An antibody Fv at the hairpin of an ArnR1-like winged helix domain

An aspartate sits in the short turn between two strands of this target, an ArnR1-like winged helix-turn-helix domain-containing protein from a marine sediment metagenome. Beside the strands lies a helix bearing both lysines and nonpolar side chains. The binder was an antibody Fv, whose heavy (HC) and light (LC) variable domains are each numbered sequentially here. Every structure and outcome described was predicted by computation, not measured.

Target: MRRNDLDICADILRITRDGAKKTHIVYKANLNFNMIKRYLKRLIGGELLTLADGHYTATNRGLSWLSRYEDLSYVSAMSPEAAAIVV

Starting Fv: VH: DVQLVESGGGLVQPGGSRKLSCAASGFTFSDYNFHWVRQAPEMGLEWVAYIHQSGGIKYYGDTVKGRFTISRDNPKNTLFLQMTSLRSEDTAMYYCARSQPLRKLSSPYGWYWGQGTSVTVSS VL: NIMLTQSPSSLAVSAGERVTMSCKSTQSLELFDDDKQALAWYQQKPGQSPKLLIYWASNRASGVPDRFTGSGSGTDFTLTINSVQPEDLAVYYCHQQADTSTFGGGTKLEIK

This is the structural model for those sequences.
């Protein structure tokens, strides 16, 4: 139910795959204006996201990170024993 | 030696058409987004159009929407502005501008401008 | 759209004087929680295209003399020229990239 920081970063990278305005990200990721600033800074600082002309776009590095995040989420949904093997 | 060189301006009758070009060199054209900005005589800067590096995302200013089309040819390093239904208020110097995506928080964040090409719509 | 209002629309000063001009936005230009302001200043000399002077509200672009200083945050921004030179005759524009780009109306600087 409650998302951690990684869940929110993944949501933003999914939303920005083909580019998105800040207001669209806030709406789609169920965030508020103050929360979005921290995540956008973190994602751009990690080179997972770029900004140009009011549009945020996931980088290839960002999409690779998202793919690994989704693989880990899949393993965690299987069982605790399977999740331990992935580490 | 980044260069942006606009061409295709000149005198056009009202209702006419004109296609502007912007030839780019000294950088990887497909990595950047582009704008057209115009400036009427003795006036300020008016943003006209935007095109994303993918070529698939385009925006237009309200005063030109439906009459102007921005496009790009990445293999030829060229940006275009197709203008139709020209009016006297479209008389201006037209600049192409390259916008740099923000990839690092410390990077410069501004546009590089060409020298402009003049369009005059005589009425 | 975020609107930018520049003042004054024009001014004339003697060489060596200090000049201050204002740019005000209808919305905050703060992008992140680190006070980065998506505001730039451009100089357009007569017959030339705009040239980047200041980005992030206060950072001088490469090759820009240190007499040019940008400051401000949120909705209120200032460009200062500490000792105006004859070659500073130009129109100065502010520009925001916090959302869809817009320009201020410009401030014309003349040298007496």
């Amino acid at each position: 139910m409650r998302r951690n920081d990684l869940d929110i970063c993944a949501d933003i990278l999914r939303i920005t795959r083909d580019g998105a305005k800040k207001t669209h990200i806030v709406y789609k990721a169920n965030l508020n204006f103050n929360m979005i600033k921290r995540y956008l800074k973190r994602l751009i600082g990690g080179e997972l996201l770029t900004l140009a002309d009011g549009h945020y776009t996931a980088t290839n590095r960002g999409l690779s990170w998202l793919s690994r995040y989704e693989d880990l989420s899949y393993v965690s949904a299987m069982s605790p024993e399977a999740a331990a093997i992935v580490v | 030696d980044v260069q942006l060189v606009e061409s295709g301006g000149g005198l056009v009758q009202p209702g006419g058409s004109r296609k502007l070009s912007c030839a780019a060199s000294g950088f990887t054209f497909s990595d950047y987004n582009f704008h057209w900005v115009r400036q009427a005589p003795e006036m300020g800067l008016e943003w006209v159009a935007y095109i994303h590096q993918s070529g698939g995302i385009k925006y237009y200013g309200d005063t030109v929407k439906g009459r102007f089309t921005i496009s790009r040819d990445n293999p030829k390093n060229t940006l275009f502005l197709q203008m139709t239904s020209l009016r006297s208020e479209d008389t201006a110097m037209y600049y192409c501008a390259r916008s740099q995506p923000l990839r690092k928080l410390s990077s410069p964040y501004g546009w590089y401008w060409g020298q402009g090409t003049s369009v005059t719509v005589s009425s | 759209n975020i609107m930018l209002t520049q003042s004054p629309s024009s001014l004339a000063v003697s060489a060596g004087e200090r000049v201050t001009m204002s740019c005000k936005s209808t919305q905050s230009l703060e992008l992140f929680d680190d006070d980065k302001q998506a505001l730039a200043w451009y100089q357009q000399k007569p017959g030339q295209s705009p040239k980047l002077l200041i980005y992030w509200a206060s950072n001088r672009a490469s090759g820009v003399p240190d007499r040019f200083t940008g400051s401000g945050s949120g909705t209120d921004f200032t460009l200062t020229i500490n000792s105006v030179q004859p070659e500073d005759l130009a129109v100065y524009y502010c520009h925001q990239q916090a959302d869809t780009s817009t320009f201020g109306g410009g401030t014309k600087l003349e040298i007496k």

Residues without an HC or LC prefix belong to the target. In the starting model, HC His35 and HC Tyr50 met the aspartate, Asp53. The third HC loop lay across strand residue Leu51 and helix residue Ile44, LC Phe32 rested on the helix, and LC carboxylates paired with Lys21, Lys37 and Lys41. Each mutant was made from the running best, initially this design, and compared with it.

The first mutant combined HC His35→Glu and HC Leu102→Pro. The histidine had hydrogen-bonded to Asp53, while the leucine had lain against Ile44 and Leu51 and shared a backbone hydrogen bond with Leu51. The variant was predicted to lose much of its affinity and was dropped. No reliable binding arrangement emerged. Glutamate could repel Asp53, and proline has no amide hydrogen to offer a strand, so either might have been responsible.

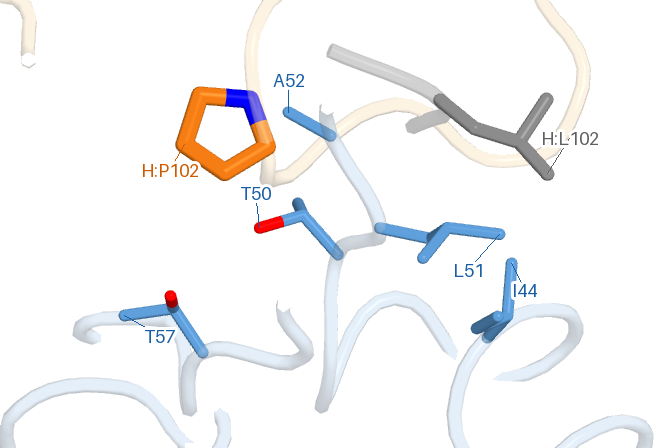
HC Leu102→Pro, overlaid on the earlier pose near Ile44 and Leu51, with the old side chain gray, the new one orange and target residues blue. Here and below, any dashes link polar atoms that lie close in one sampled model; only those that persist from model to model count as bonds in the text.

LC Lys36→His replaced a residue with no stable contact with the target. The computed verdict was a probable improvement, and the mutant became the running best. The histidine made no stable contact either, but LC Phe32 gained Tyr56 as a packing partner and LC Asp34 lost its salt bridge to Lys41. The benefit was presumably indirect, through loop shape or reduced positive charge near a lysine-rich surface.

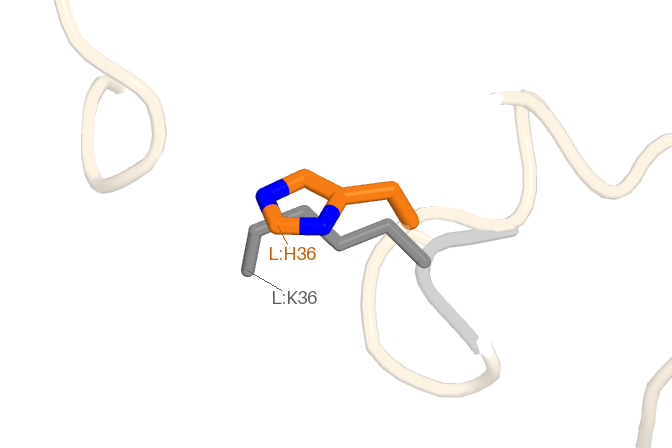
LC Lys36→His, with no target residue close enough to draw.

HC Tyr59→Glu, HC Lys104→Arg and LC Gln97→Ser came together. The tyrosine had packed against and hydrogen-bonded to His55, the lysine had grazed Ile44 and Glu47, and the glutamine had grazed Asp53 and Gly54. This sequence was predicted to bind more tightly, and all three were kept. HC Glu59 formed a salt bridge with Lys21, HC Arg104 formed one with Glu47, and LC Ser97 bonded backbone to backbone with Gly54. Hydrogen bonds also appeared from HC Asn33 to Asp53, HC Tyr50 to His55, and HC His52 to the Asp18 backbone. The polar fit seemed better overall, though no one substitution could be credited.

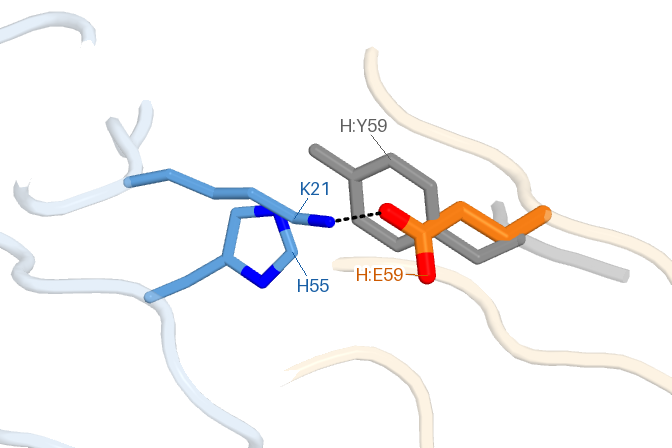
HC Tyr59→Glu beside Lys21 and His55.

HC Leu105→Ile altered a side chain resting on Ile44 and Gly45. Predicted affinity was maintained, and the running best stood. Isoleucine lay on Lys41 and Ile44, apparently trading one patch of the helix for an equivalent one.

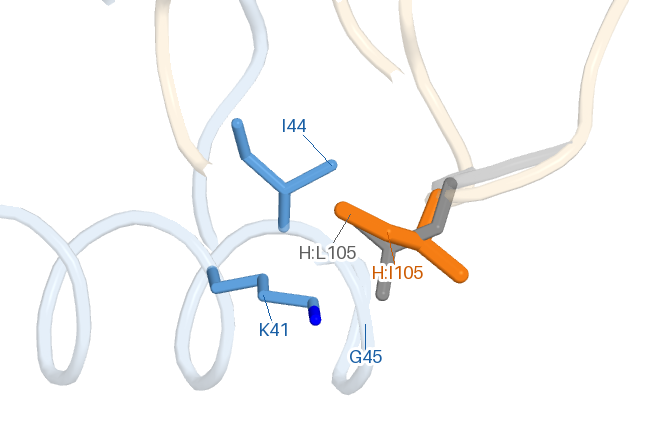
HC Leu105→Ile beside Lys41, Ile44 and Gly45.

HC Leu102→Ala shortened the residue that covered Ile44 and Leu51 and bonded to the Leu51 backbone. In the predictions it matched the running best, and it was not adopted. Alanine gave up the packing but kept the bond, suggesting that the main chain mattered more here than the side chain.

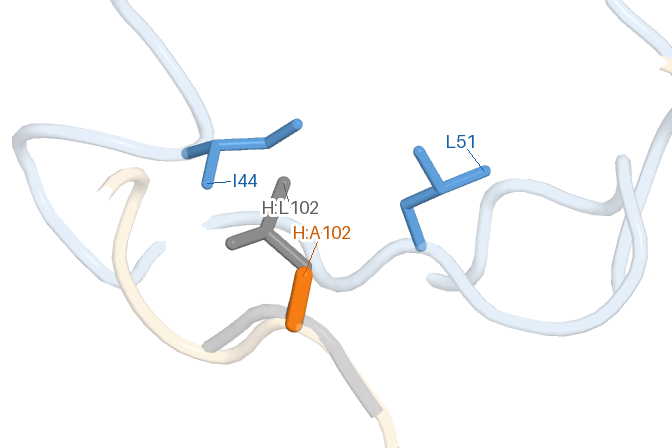
HC Leu102→Ala beside Ile44 and Leu51.

HC Asn33→Arg replaced a hydrogen-bond partner of Asp53. The variant was expected to lose affinity sharply and was discarded. Despite its complementary charge, arginine did not pair with Asp53, reaching instead to Ala52 and Thr57. HC Trp111 met Asp53 and HC Glu59 bonded to His55, but HC Tyr50 lost both of those target residues and HC His52 lost Asp18. Arginine was probably too long for the space around the turn.

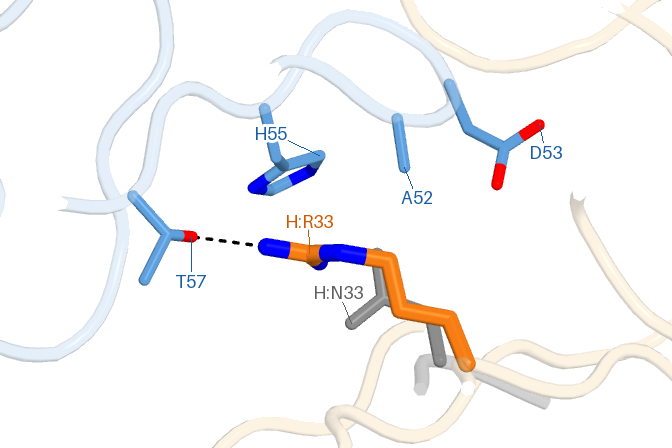
HC Asn33→Arg among Ala52, Asp53, His55 and Thr57.

HC Glu59→Tyr and HC Arg104→Ser changed the residues paired with Lys21 and Glu47, respectively. The computed result was a probable impairment, and neither was kept. Tyrosine returned to His55, while serine found no lasting partner. Besides the salt bridges, the hydrogen bonds from HC Asn33 to Asp53, HC Tyr50 to His55 and HC His52 to Asp18 vanished. That wider disturbance may have mattered more than the charges.

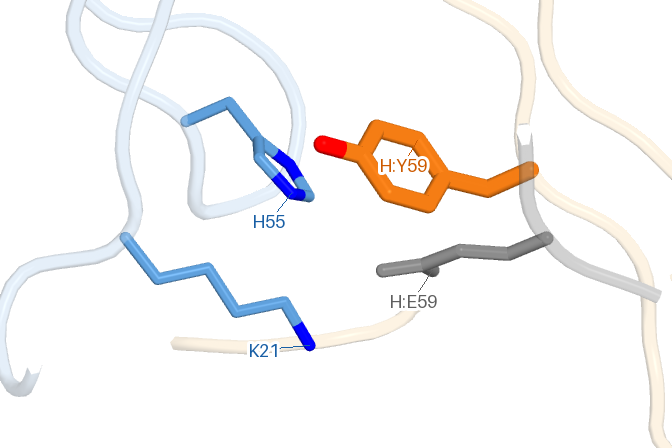
HC Glu59→Tyr beside Lys21 and His55.

LC Leu31→Ile modified a residue that by then only brushed Lys22, Lys37 and Leu51. The resulting sequence was modelled as binding more tightly and became the running best. Isoleucine made only glancing contact with Lys37, Leu51 and Tyr56, and LC Thr100 lost a hydrogen bond to Lys21. These contacts did not explain the gain.

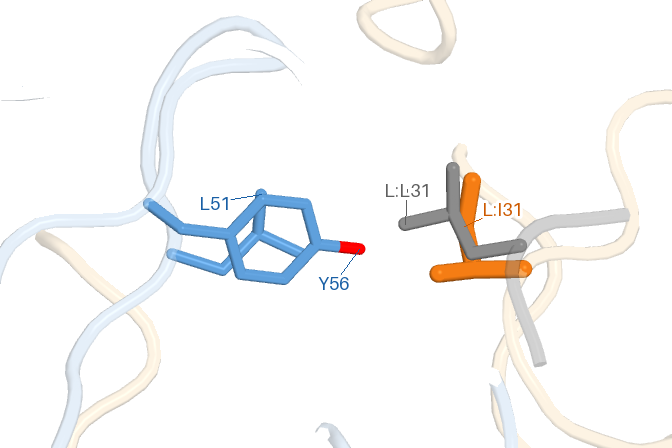
LC Leu31→Ile near Leu51 and Tyr56.

HC Tyr50→His and HC Tyr109→Ser replaced rings that had packed, respectively, against Asp53 and His55 and against Ala52. Predicted affinity increased, and both were carried forward. Histidine retained the contact with Asp53, serine had no settled contact, and HC Trp111 lost a hydrogen bond to Asp53. Smaller side chains may have eased crowding around the turn, but the contacts offered no clear explanation, and the two effects were not separated.

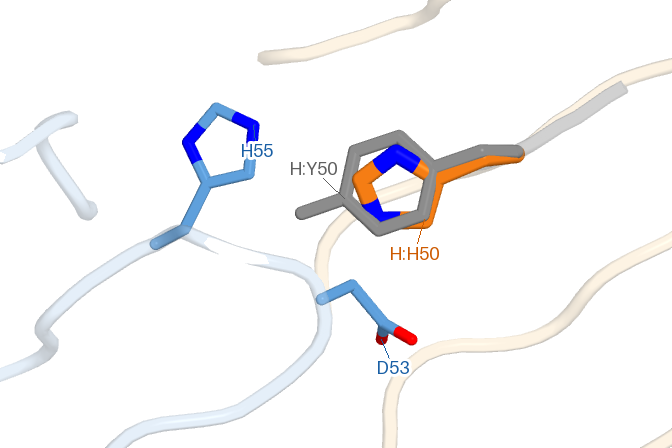
HC Tyr50→His beside Asp53 and His55.

HC Asn33→Arg was then combined with HC Leu102→Gln and HC Arg103→His. The asparagine had bonded to Asp53, the leucine had engaged Ile44 and Leu51, and the arginine had lain on Thr50. The set was predicted to underperform the running best by a wide margin and was rejected. HC Gln102 kept only the backbone bond, HC His103 stayed on Thr50, and HC Arg33 went to His55. HC Trp111 gained Asp53 and LC Phe32 gained Lys37, but HC His50, HC His52 and HC Ser54 lost contacts with Asp53, Thr57 and Asp18, respectively. Having been damaging alone, HC Arg33 was the likeliest cause.

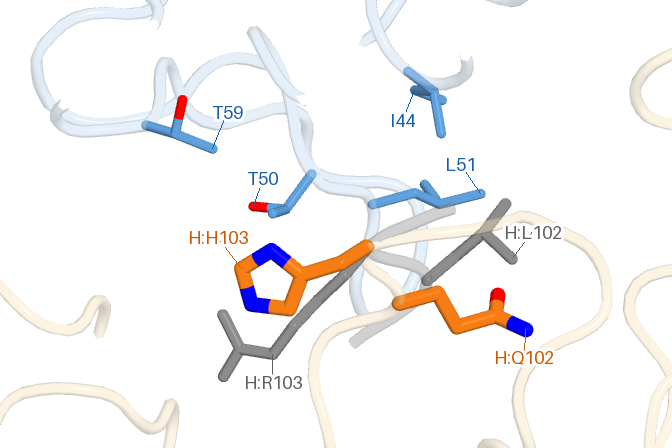
HC Leu102→Gln and HC Arg103→His near Ile44, Thr50, Leu51 and Thr59.

LC Ala98→Gln enlarged a residue that skimmed Gly54. The variant was expected to keep the affinity of the running best and was set aside. Glutamine likewise only skimmed Gly54, and packing on Leu51 passed from LC Phe32 to LC Ile31. The longer side chain seemed to find nothing useful to hold.

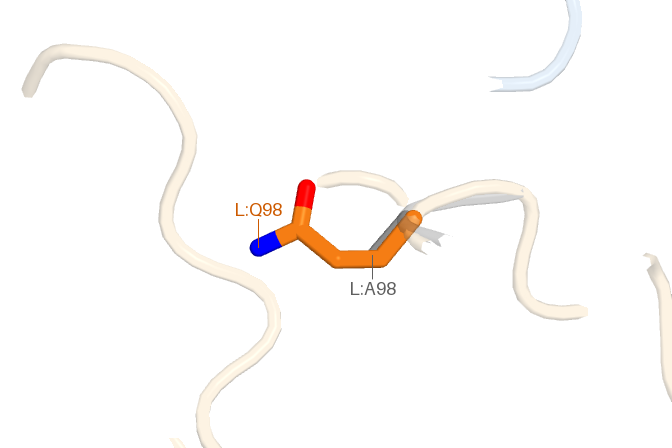
LC Ala98→Gln, with no target residue within drawing range.

HC Leu105→Asn put a polar group where leucine had covered Lys41, Ile44 and Gly45. The prediction was a probable wash, so leucine stayed. Asparagine touched only Lys41, and LC Phe32 lost Leu51. As with isoleucine, the tolerance suggested that this position contributed little that was specific.

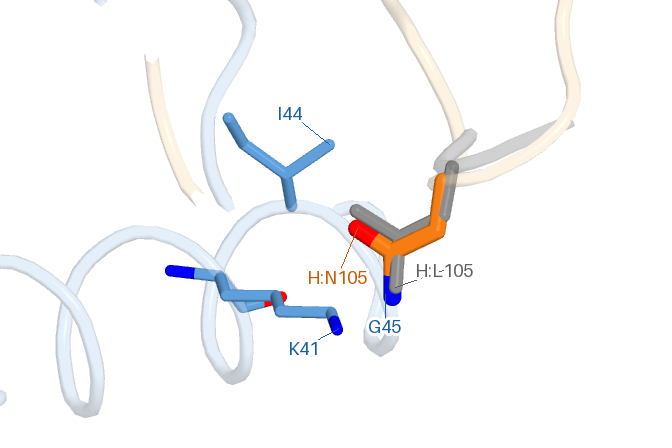
HC Leu105→Asn beside Lys41, Ile44 and Gly45.

HC Ser99→Glu, LC Asp33→Tyr and LC Thr100→His were introduced together. The serine had hydrogen-bonded to Asp53, the aspartate had paired with Lys41, and the threonine had grazed Lys21. This sequence was predicted to bind far more loosely and was abandoned. It yielded no dependable model of the complex. As in the first mutant, a glutamate had replaced a partner of Asp53, making repulsion plausible, although the other substitutions could also have contributed.

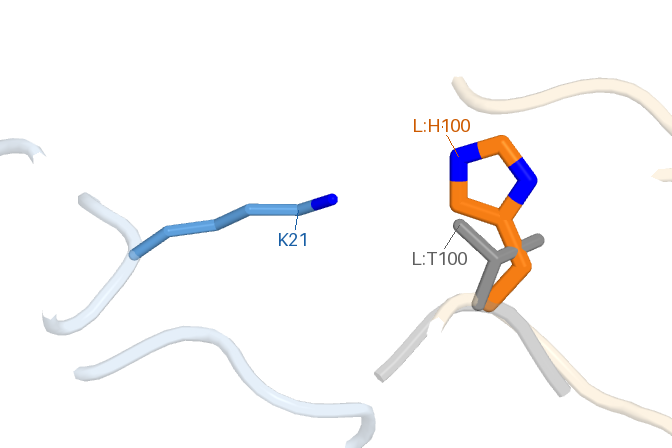
LC Thr100→His, overlaid on the earlier pose near Lys21.

LC Ser97→Leu changed the residue whose backbone bonded to Gly54. Computed affinity decreased, and serine was retained. Leucine only brushed Gly54, much as the original glutamine had. LC Asp34 regained Lys41 and LC Ile31 packed on Leu51, but LC Phe32 lost Leu51 and Tyr56. A small side chain probably let the two backbones approach.

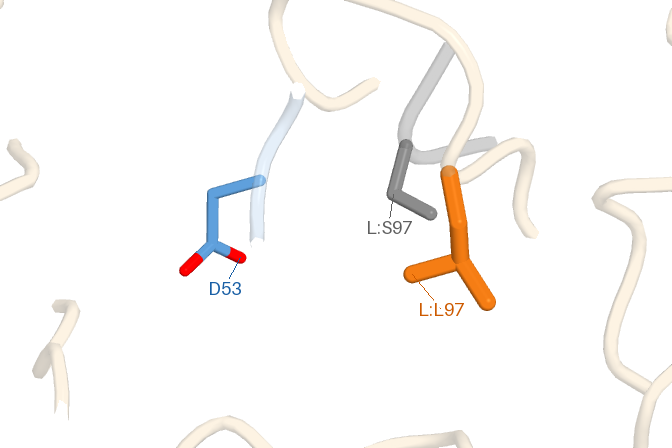
LC Ser97→Leu near Asp53.

HC Arg104→Ser, now alone, replaced the salt-bridge partner of Glu47. It was predicted to match the running best, which remained unchanged. Serine just reached Ile44 and Glu47, and HC Leu102 lost its packing on Leu51. The bridge thus appeared dispensable, pointing to HC Glu59→Tyr as the likelier source of the earlier paired loss.

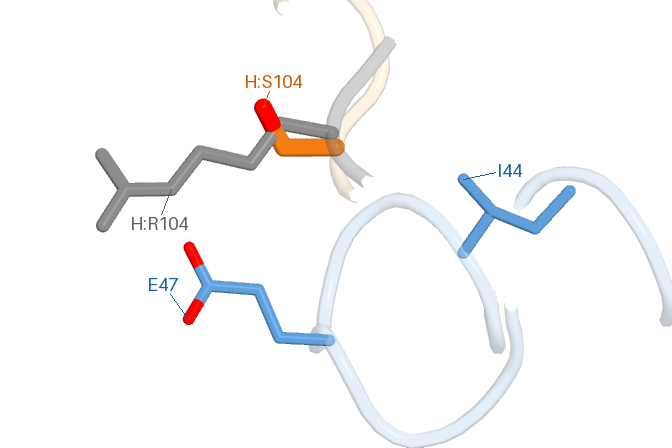
HC Arg104→Ser near Ile44 and Glu47.

LC Ile31→Leu reverted a residue in light contact with Lys37, Leu51 and Tyr56. The variant was expected to hold its affinity, and isoleucine stayed. Leucine brushed Lys37 and Leu51. The earlier advantage of isoleucine did not recur, so it may have been marginal or dependent on its surroundings.

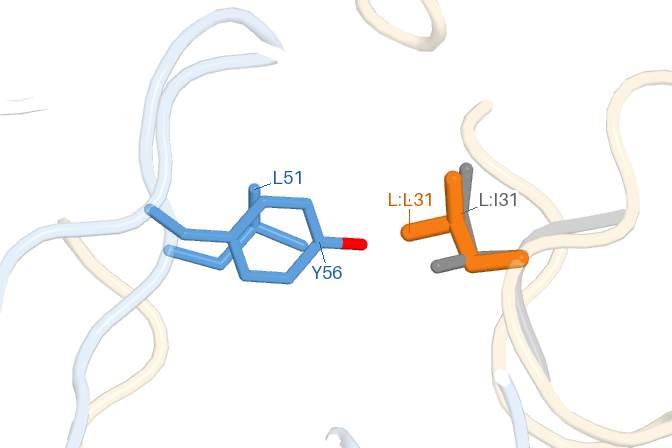
LC Ile31→Leu near Leu51 and Tyr56.

HC Glu59→Asp shortened the acid paired with Lys21. The computed outcome was probably no change, and glutamate was kept. Aspartate lost the salt bridge and only grazed His55. Avoiding the bulk of tyrosine may therefore have counted for more than reaching the lysine.

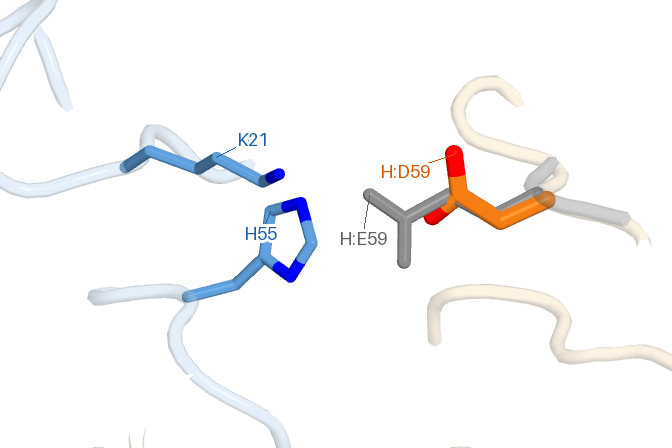
HC Glu59→Asp near Lys21 and His55.

The best design overall carried HC Tyr50→His, HC Tyr59→Glu, HC Lys104→Arg and HC Tyr109→Ser, with LC Leu31→Ile, LC Lys36→His and LC Gln97→Ser. It was predicted to bind far better than the starting Fv, through a confidently modelled interface.

Final Fv: VH: DVQLVESGGGLVQPGGSRKLSCAASGFTFSDYNFHWVRQAPEMGLEWVAHIHQSGGIKEYGDTVKGRFTISRDNPKNTLFLQMTSLRSEDTAMYYCARSQPLRRLSSPSGWYWGQGTSVTVSS VL: NIMLTQSPSSLAVSAGERVTMSCKSTQSLEIFDDDHQALAWYQQKPGQSPKLLIYWASNRASGVPDRFTGSGSGTDFTLTINSVQPEDLAVYYCHQSADTSTFGGGTKLEIK

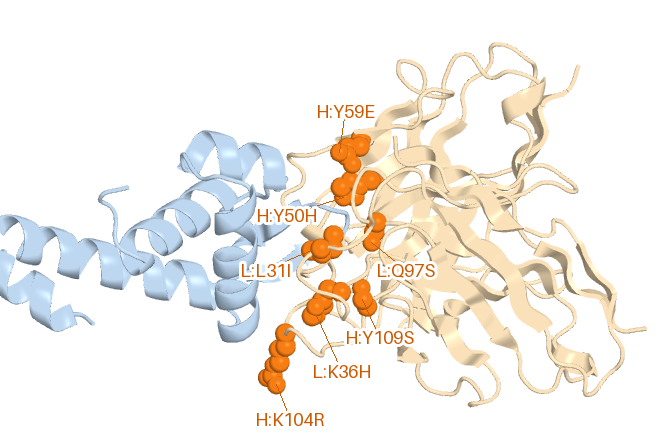
The final complex, with the target pale blue, the binder pale orange and side chains that differ from the start as orange spheres.

The predictions favored surrounding Asp53 with compact polar side chains, supplied by HC Asn33, HC His35, HC His50 and HC Ser99. They favored backbone bonds on either side of it, from HC Leu102 to Leu51 and from a small residue at LC 97 to Gly54. HC His52 and HC Ser54 added hydrogen bonds to the Asp18 backbone. LC Phe32 spread an aromatic ring over Leu40, Lys41, Ile44, Leu51 and Tyr56, while LC Asp33 and LC Asp99 answered Lys41 and Lys21 with carboxylates, though none of these five was varied alone.

The models accepted either acid at HC 59, alanine at HC 102, and varied side chains at HC 104, HC 105 and LC 98. They disfavored arginine at HC 33 and leucine at LC 97, both probably too bulky beside the turn. Less certainly, since the evidence came from combined substitutions, they argued against tyrosine at HC 59, proline at HC 102 and any acid facing Asp53.